Changes to a minibinder against an anti-sigma factor antagonist

The binder covers a surface of helices and adjoining loops on an anti-sigma factor antagonist from Planctomycetota, where nonpolar side chains lie among acidic and polar ones. All structures and outcomes here come from a predictive model, not from measurement, and real binding may differ.

The target, possibly one domain of a larger protein, is: MFERTRQGTVDLIRGDQSLTVATVEDFCKVLDSCMHQRRSRIVLDLSGIPLIDSRGMEMLVDYQRQSMSCGGAIKLASASNLCRDILKATNVIAMFDMFENSIAAIGSFAK

The 69-residue starting binder is: VPASREAREAFARRHLERLRRVLGGSARVTVDELPDDVFSFEIRRVSEPDEVAYLRARVDSDDPFLAAA

Folding the sequences together gives this model.
């Protein structure tokens, strides 16, 4: 299950399932609900997401490219060691700002 | 432009070794060859062996793990 909550001007997304070919469609529906034509501010809280596969990473990259093209961003928070290591080993992490917790990630949108 | 057998084997070995080094003892990693210069890396958690992720990577790509999705 993936869910969205609003924290000021930021959409916070949490989940309790791995982000894989089996779940990516459900995740996309939640992301679509918070994508704006301009300046989306999204934090993905990875604390409840134990694994991510290539379909999950492709989806994150596609949405990040979409968000950045409109002046927004998707930021990642609270990744497990395994998820963080997968993102680093695949070099997908280079496309995202990573944060220790969602509070830090949300705060990063305030300049 | 297909990769040579030698280049394909070197690519698979390099990324398998890197994934195993990065993931350490928390996961087991195996590799399988797929068509079109793609390798599939199975990541299986030690603590939850039924929980598996598949990472695919394409040889000769600037972003190999993104190019094979």
């Amino acid at each position: 299950m993936f869910e969205r909550t609003r924290q000021g001007t930021v959409d916070l997304i949490r989940g309790d399932q791995s982000l894989t070919v089996a779940t990516v469609e459900d995740f996309c529906k939640v992301l679509d609900s918070c994508m704006h034509q301009r300046r989306s501010r999204i934090v993905l809280d990875l604390s409840g997401i134990p694994l991510i596969d290539s379909r999950g990473m492709e989806m994150l990259v596609d949405y990040q490219r979409q968000s950045m093209s409109c002046g927004g961003a998707i930021k990642l928070a609270s990744a497990s060691n395994l998820c963080r290591d997968i993102l680093k080993a695949t070099n997908v992490i280079a496309m995202f700002d990573m944060f220790e917790n969602s509070i830090a990630a949300i705060g990063s949108f305030a300049k | 432009v297909p990769a040579s057998r030698e280049a394909r084997e070197a690519f698979a070995r390099r990324h398998l070794e890197r994934l195993r080094r990065v993931l350490g003892g928390s996961a087991r990693v195996t590799v399988d060859e797929l068509p079109d210069d793609v390798f599939s890396f199975e990541i299986r958690r030690v603590s939850e062996p039924d929980e598996v992720a598949y990472l695919r990577a394409r040889v000769d790509s600037d972003d190999p793990f993104l190019a094979a999705a």

The binder's first helix lies against target D85 and A89, while its third strand runs past target L51, D53 and S54. Its C-terminal loop reaches target E58, V61, T90 and V92. Changes always refer to binder residues, and each mutant is made from, and compared with, the best design so far.

L23I+R45Y+F65D is predicted to bind far worse, and the model cannot place it reliably. Previously, helix residue L23 rested on target D85, R45 in the second strand on target L51 and L82, and loop residue F65 on target T90. Swapping that phenyl ring for a charge may be costly, but none of the changes is isolated.

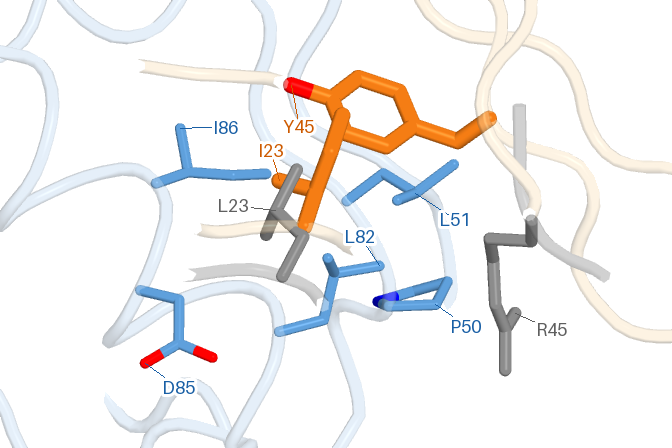
R45Y and L23I near target L51, L82 and D85, with old side chains gray, new ones orange and target residues blue. These views use one predicted model apiece and draw its polar contacts as dashes; only those that persist from model to model count as bonds in the text.

R56N+L66I is more likely to bind, by the model, and is carried forward. In the third strand, N56 keeps the backbone hydrogen bond to target S54 and now also packs against it. In the loop, I66 retains target V92 but leaves V61. Binder Y54 gains a hydrogen bond to target S54 and binder D63 one to target N91, while binder R18 loses its bond to target K88. A closer fit around S54 may explain the gain.

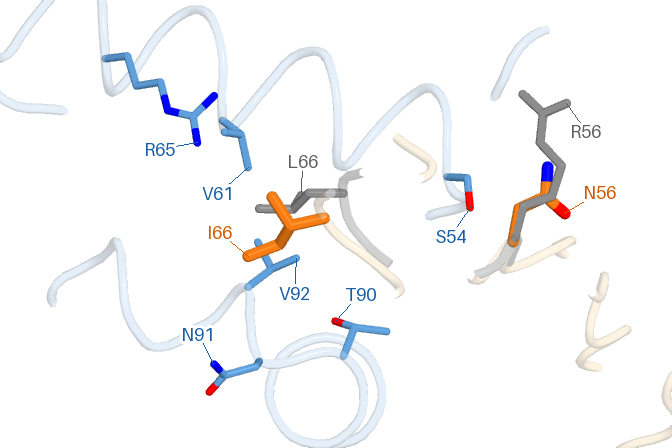
L66I and R56N with target S54, V61 and V92.

S26Q+A68V is computed to be unfavorable. Loop residue S26 only grazed target L82, whereas the longer Q26 lies against N81 and L82 and hydrogen-bonds to the L82 backbone and to D85. Position 68 has no lasting contact either way. The added contacts do not explain the result.

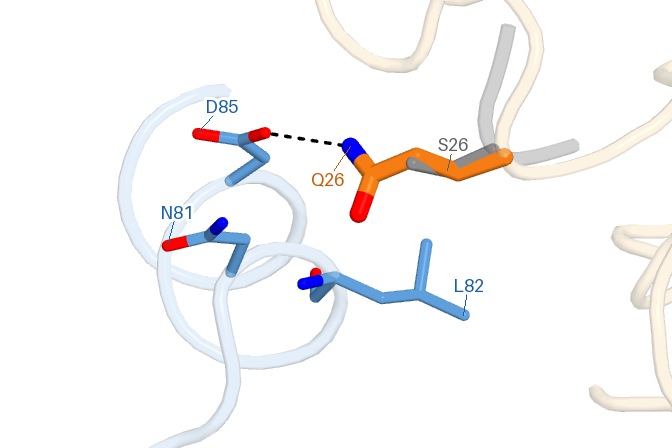
S26Q beside target N81, L82 and D85.

The model rates V22Y+L23N+L55T much less likely to bind and finds no dependable pose. Helix residues V22 and L23 covered target D85, I86 and A89, and strand residue L55 met target D53 and I86. Both leucines next to I86 become polar, which plausibly weakens a hydrophobic patch.

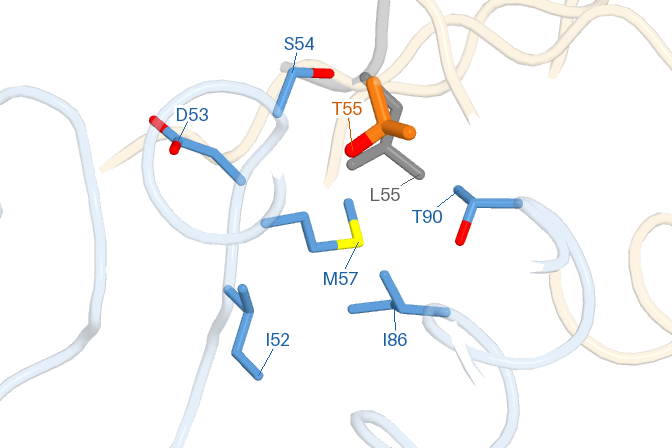
L55T near target D53, M57 and I86.

R18W+N56S+D63S is strongly unfavorable in the computation, with no clear placement. Helix residue R18 had bonded to the backbone of target A89, and loop residue D63 to target N91. Tryptophan and serine may not reproduce those bonds, and S56 offers less surface to target S54 than asparagine did.

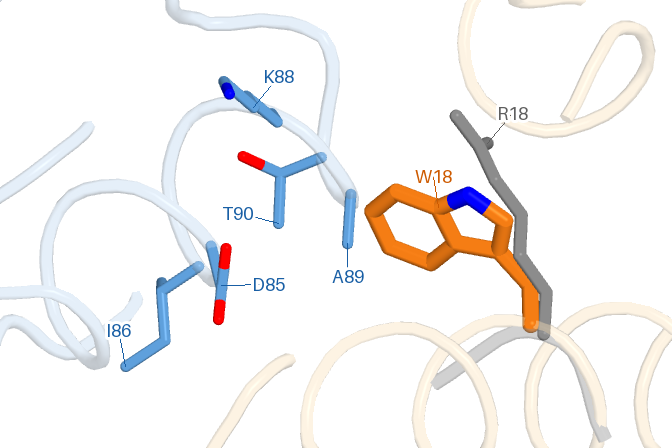
R18W laid onto the earlier design's pose, near target K88, A89 and T90.

For R45F+N56S+A69H, predicted binding is far worse and the pose is uncertain. Rigid rings replace the flexible R45, which lay on target L51 and L82, and the small terminal A69, which touched target E58. Crowding is possible, although N56S, shared with the previous mutant, could also be responsible.

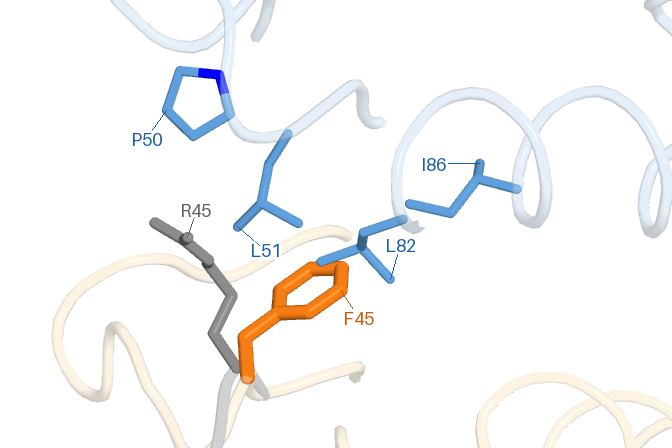
R45F laid onto the earlier design's pose, near target P50, L51 and L82.

S26Q+R45A+E51L+A68V is predicted to bind better and becomes the best design so far. Q26 again bonds to target L82 and D85, and V68 makes no steady contact. A45 only brushes target L82, while the new loop leucine at 51 covers target P50 and L51, where glutamate reached only P50. Binder R18 regains its bond to target K88, though the bond from binder D63 and the extra one from Y54 disappear. Because S26Q+A68V alone was unfavorable, R45A+E51L makes the difference, probably by removing two charges from a nonpolar patch and adding a leucine.

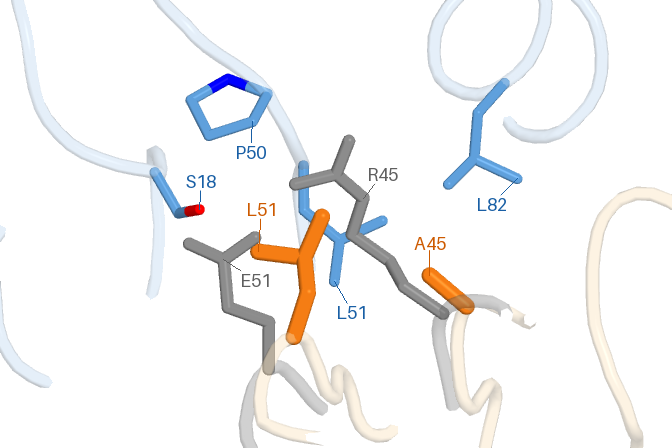
E51L and R45A with target P50, L51 and L82.

V1S+A67G is computed to be favorable, and both changes are kept. The N-terminal residue stays clear of the target. In the C-terminal loop, G67 lightly touches target E58, where alanine had no steady contact, but binder I66 loses target V61 and V92. Glycine may let the loop settle differently; the contacts alone do not account for the gain.

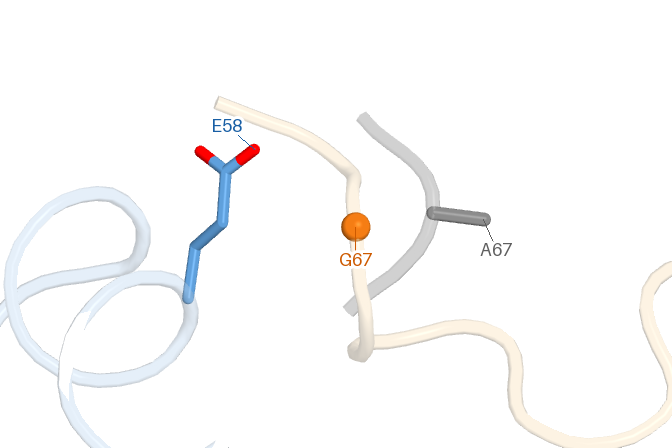
A67G beside target E58.

With L55I+A69N, the binder is less likely to bind, by the model. I55 keeps target D53 but trades I86 for M57, while binder I43 picks up I86. N69 gives up alanine's packing on target R55 and only skims E58. Leucine's shape may suit I86 better, though the terminal change could equally matter.

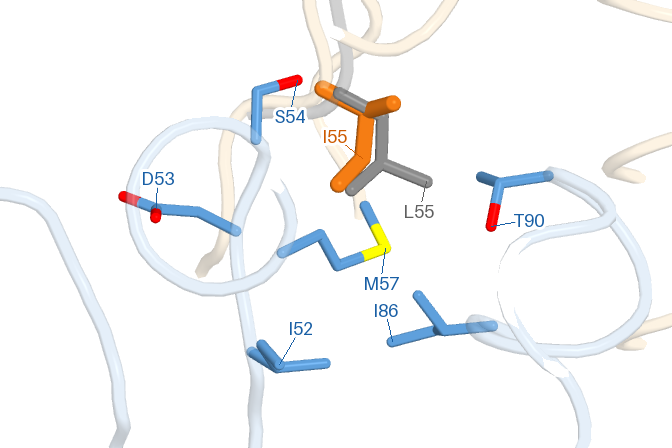
L55I among target D53, M57 and I86.

V22L+L51V+Y54T is predicted to bind much worse, leaving no trustworthy pose. Leucine adds bulk where V22 fitted against target D85 and A89, and valine shortens the side chain covering target P50 and L51. Y54 bonded to target S54 through its backbone, which threonine also has, so altered packing is a plausible cause.

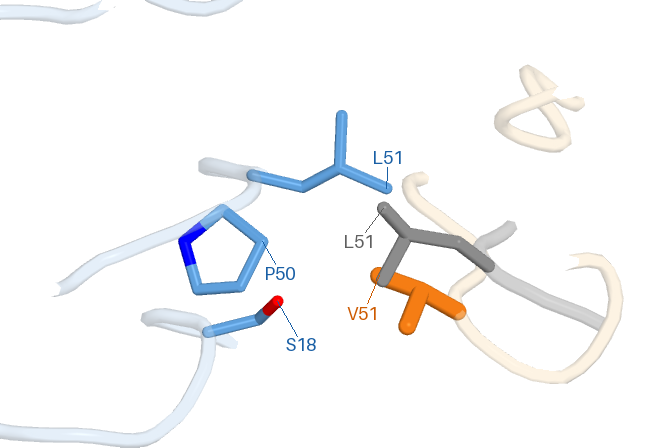
L51V near target S18, P50 and L51.

L19I+Q26L+Y54R+L55Y is computed to be highly unfavorable, and the binder adopts a different pose. L26, lacking an amide, loses glutamine's bonds to target L82 and D85, and R54 no longer pairs with target S54. Y55 leaves target D53 and I86 for N81, L82 and a hydrogen bond to D85. Helix residue 19 shifts from the edge of target A89 onto I86. These new contacts apparently cannot replace the original arrangement.

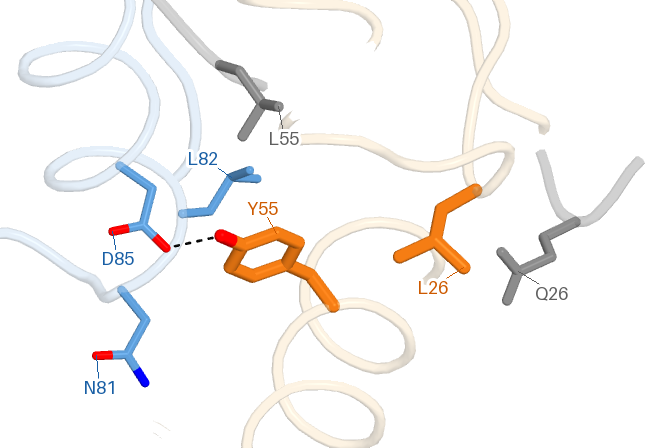
L55Y and Q26L with target N81, L82 and D85, the old binder laid onto the new pose.

Q26D+A45R+L51E+V68A is predicted to bind worse. The shorter D26 loses both hydrogen bonds and brings a negative charge toward target D85. R45 spreads over target P50, L51 and L82, but E51 retains only P50. A68 lacks the backbone bond to target S54 that V68 had by now acquired. The result fits a preference for alanine at 45 with leucine at 51, without isolating it.

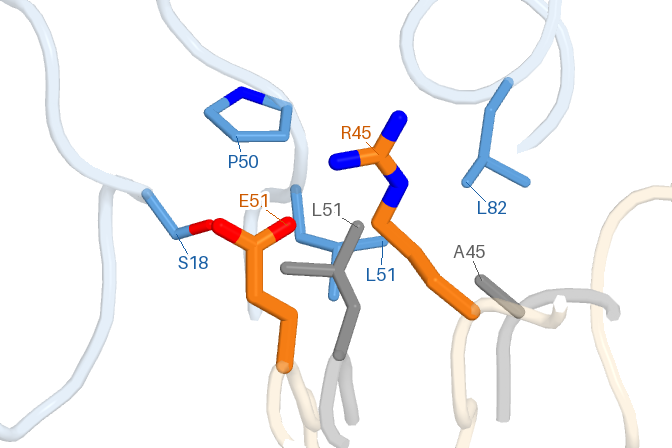
L51E and A45R with target P50, L51 and L82.

By the model, Q26S+L51Q+F65A+V68N is far less likely to bind, and its position is unresolved. Serine is probably too short for the bonds Q26 made to target L82 and D85. The other changes remove hydrophobic side chains, including those covering target P50, L51 and T90, so several losses may add up.

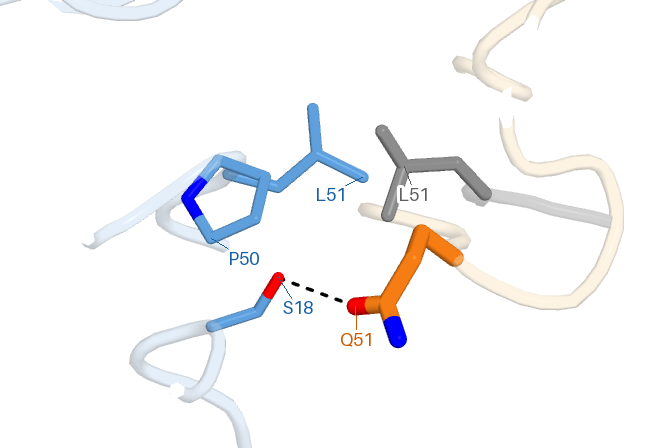
L51Q near target S18, P50 and L51.

V52T+Y54N+N56Y, all in the third strand, is predicted to bind better and is carried forward. The contacts at these positions stay the same: T52 grazes target L51, N54 pairs backbone to backbone with target S54, and Y56 bonds to and packs against S54. In the C-terminal loop, I66 recovers target V92, G67 gains a backbone bond to target E58, and A69 meets target S54. The benefit may thus come indirectly, from a better seated loop.

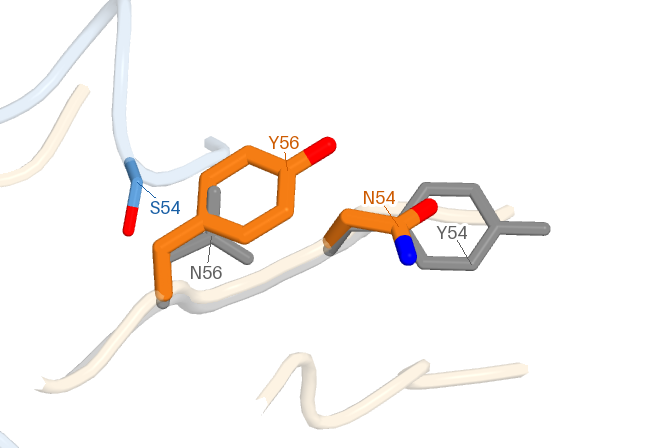
Y54N and N56Y beside target S54.

The computation finds L19V+A45Y+L51K very unfavorable, with the binder in another pose. Y45 moves to target T20, V21 and A22 and bonds to D53. K51 leaves target P50 and L51 for V21, and V19 grazes target L51 instead of A89. A large ring and a charge seem poorly suited to the original nonpolar patch.

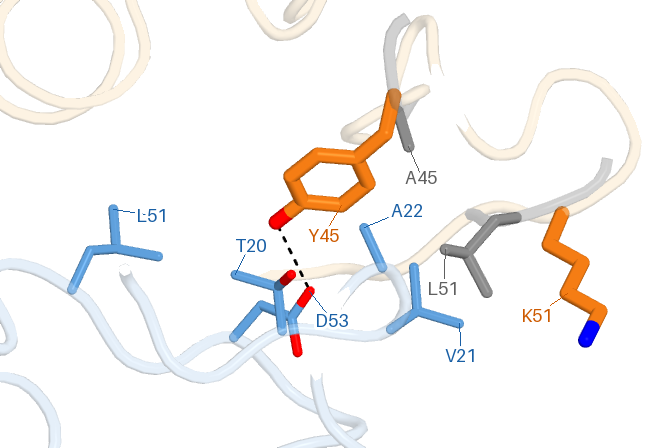
A45Y and L51K with target T20, V21, A22 and D53, the old binder laid onto the new pose.

R18M+I43L+L55Y is much less likely to bind in the model, which settles on no pose. Methionine cannot supply the hydrogen bond from R18 to the backbone of target K88. Tyrosine may be too large where L55 met target D53 and I86, while I43, in the second strand, had only marginal contact with target L82 and I86.

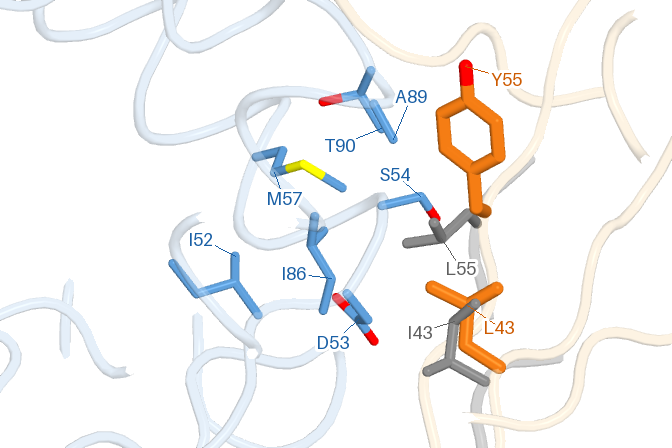
L55Y and I43L near target D53, M57 and I86.

D32E+T52V+I66L is predicted to bind about equally well and is not kept. Position 32, in the first strand, stays off the target, and V52 grazes target L51 as threonine did. L66 adds target V61 to V92, and binder I43 gains target I86, but binder Y56 loses its packing on target S54. These conservative changes appear tolerated.

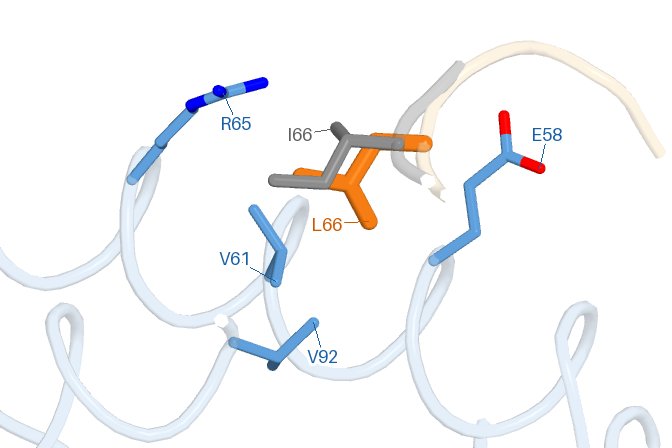
I66L near target V61 and V92.

The best design overall carries V1S+S26Q+R45A+E51L+V52T+Y54N+R56Y+L66I+A67G+A68V. It is predicted to bind far better than the start, and the model is confident in its interface.

Its sequence is: SPASREAREAFARRHLERLRRVLGGQARVTVDELPDDVFSFEIRAVSEPDLTANLYARVDSDDPFIGVA

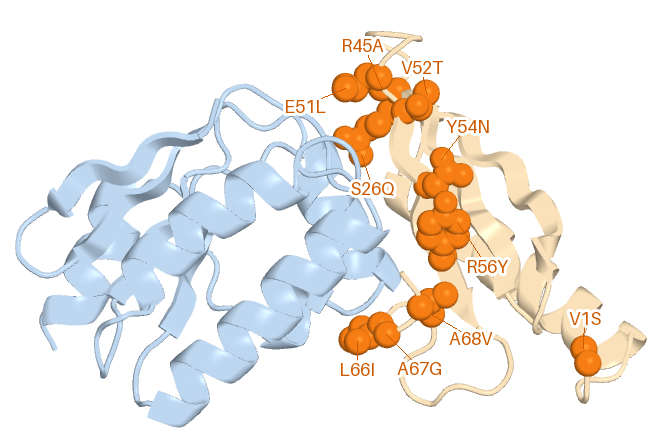
The final complex, with the target pale blue, the binder pale orange and side chains that differ from the start as orange spheres.

The predictions favor a binder whose strand hydrogen-bonds to target S54 through the backbone at positions 54 and 56, where more than one side chain works. Around this, they favor aliphatic residues: V22 and L23 on target D85, I86 and A89, L55 on target D53 and I86, and leucine at 51 on target P50 and L51, paired with a small alanine at 45. In the C-terminal loop, F65 covers target T90, isoleucine or leucine at 66 meets target V92, and G67 bonds to target E58. Long polar side chains complete the interface, with R18 reaching the backbone of target K88 and Q26 reaching target L82 and D85, although Q26 appears in a favorable mutant only alongside R45A+E51L.

The predictions disfavor aromatic rings at 45 or 55, polar or shorter replacements for the leucines at 23, 51 and 55, and loss of R18 or F65. Every mutant combines several changes, so these preferences are inferences, and added contacts alone do not guarantee better predicted binding.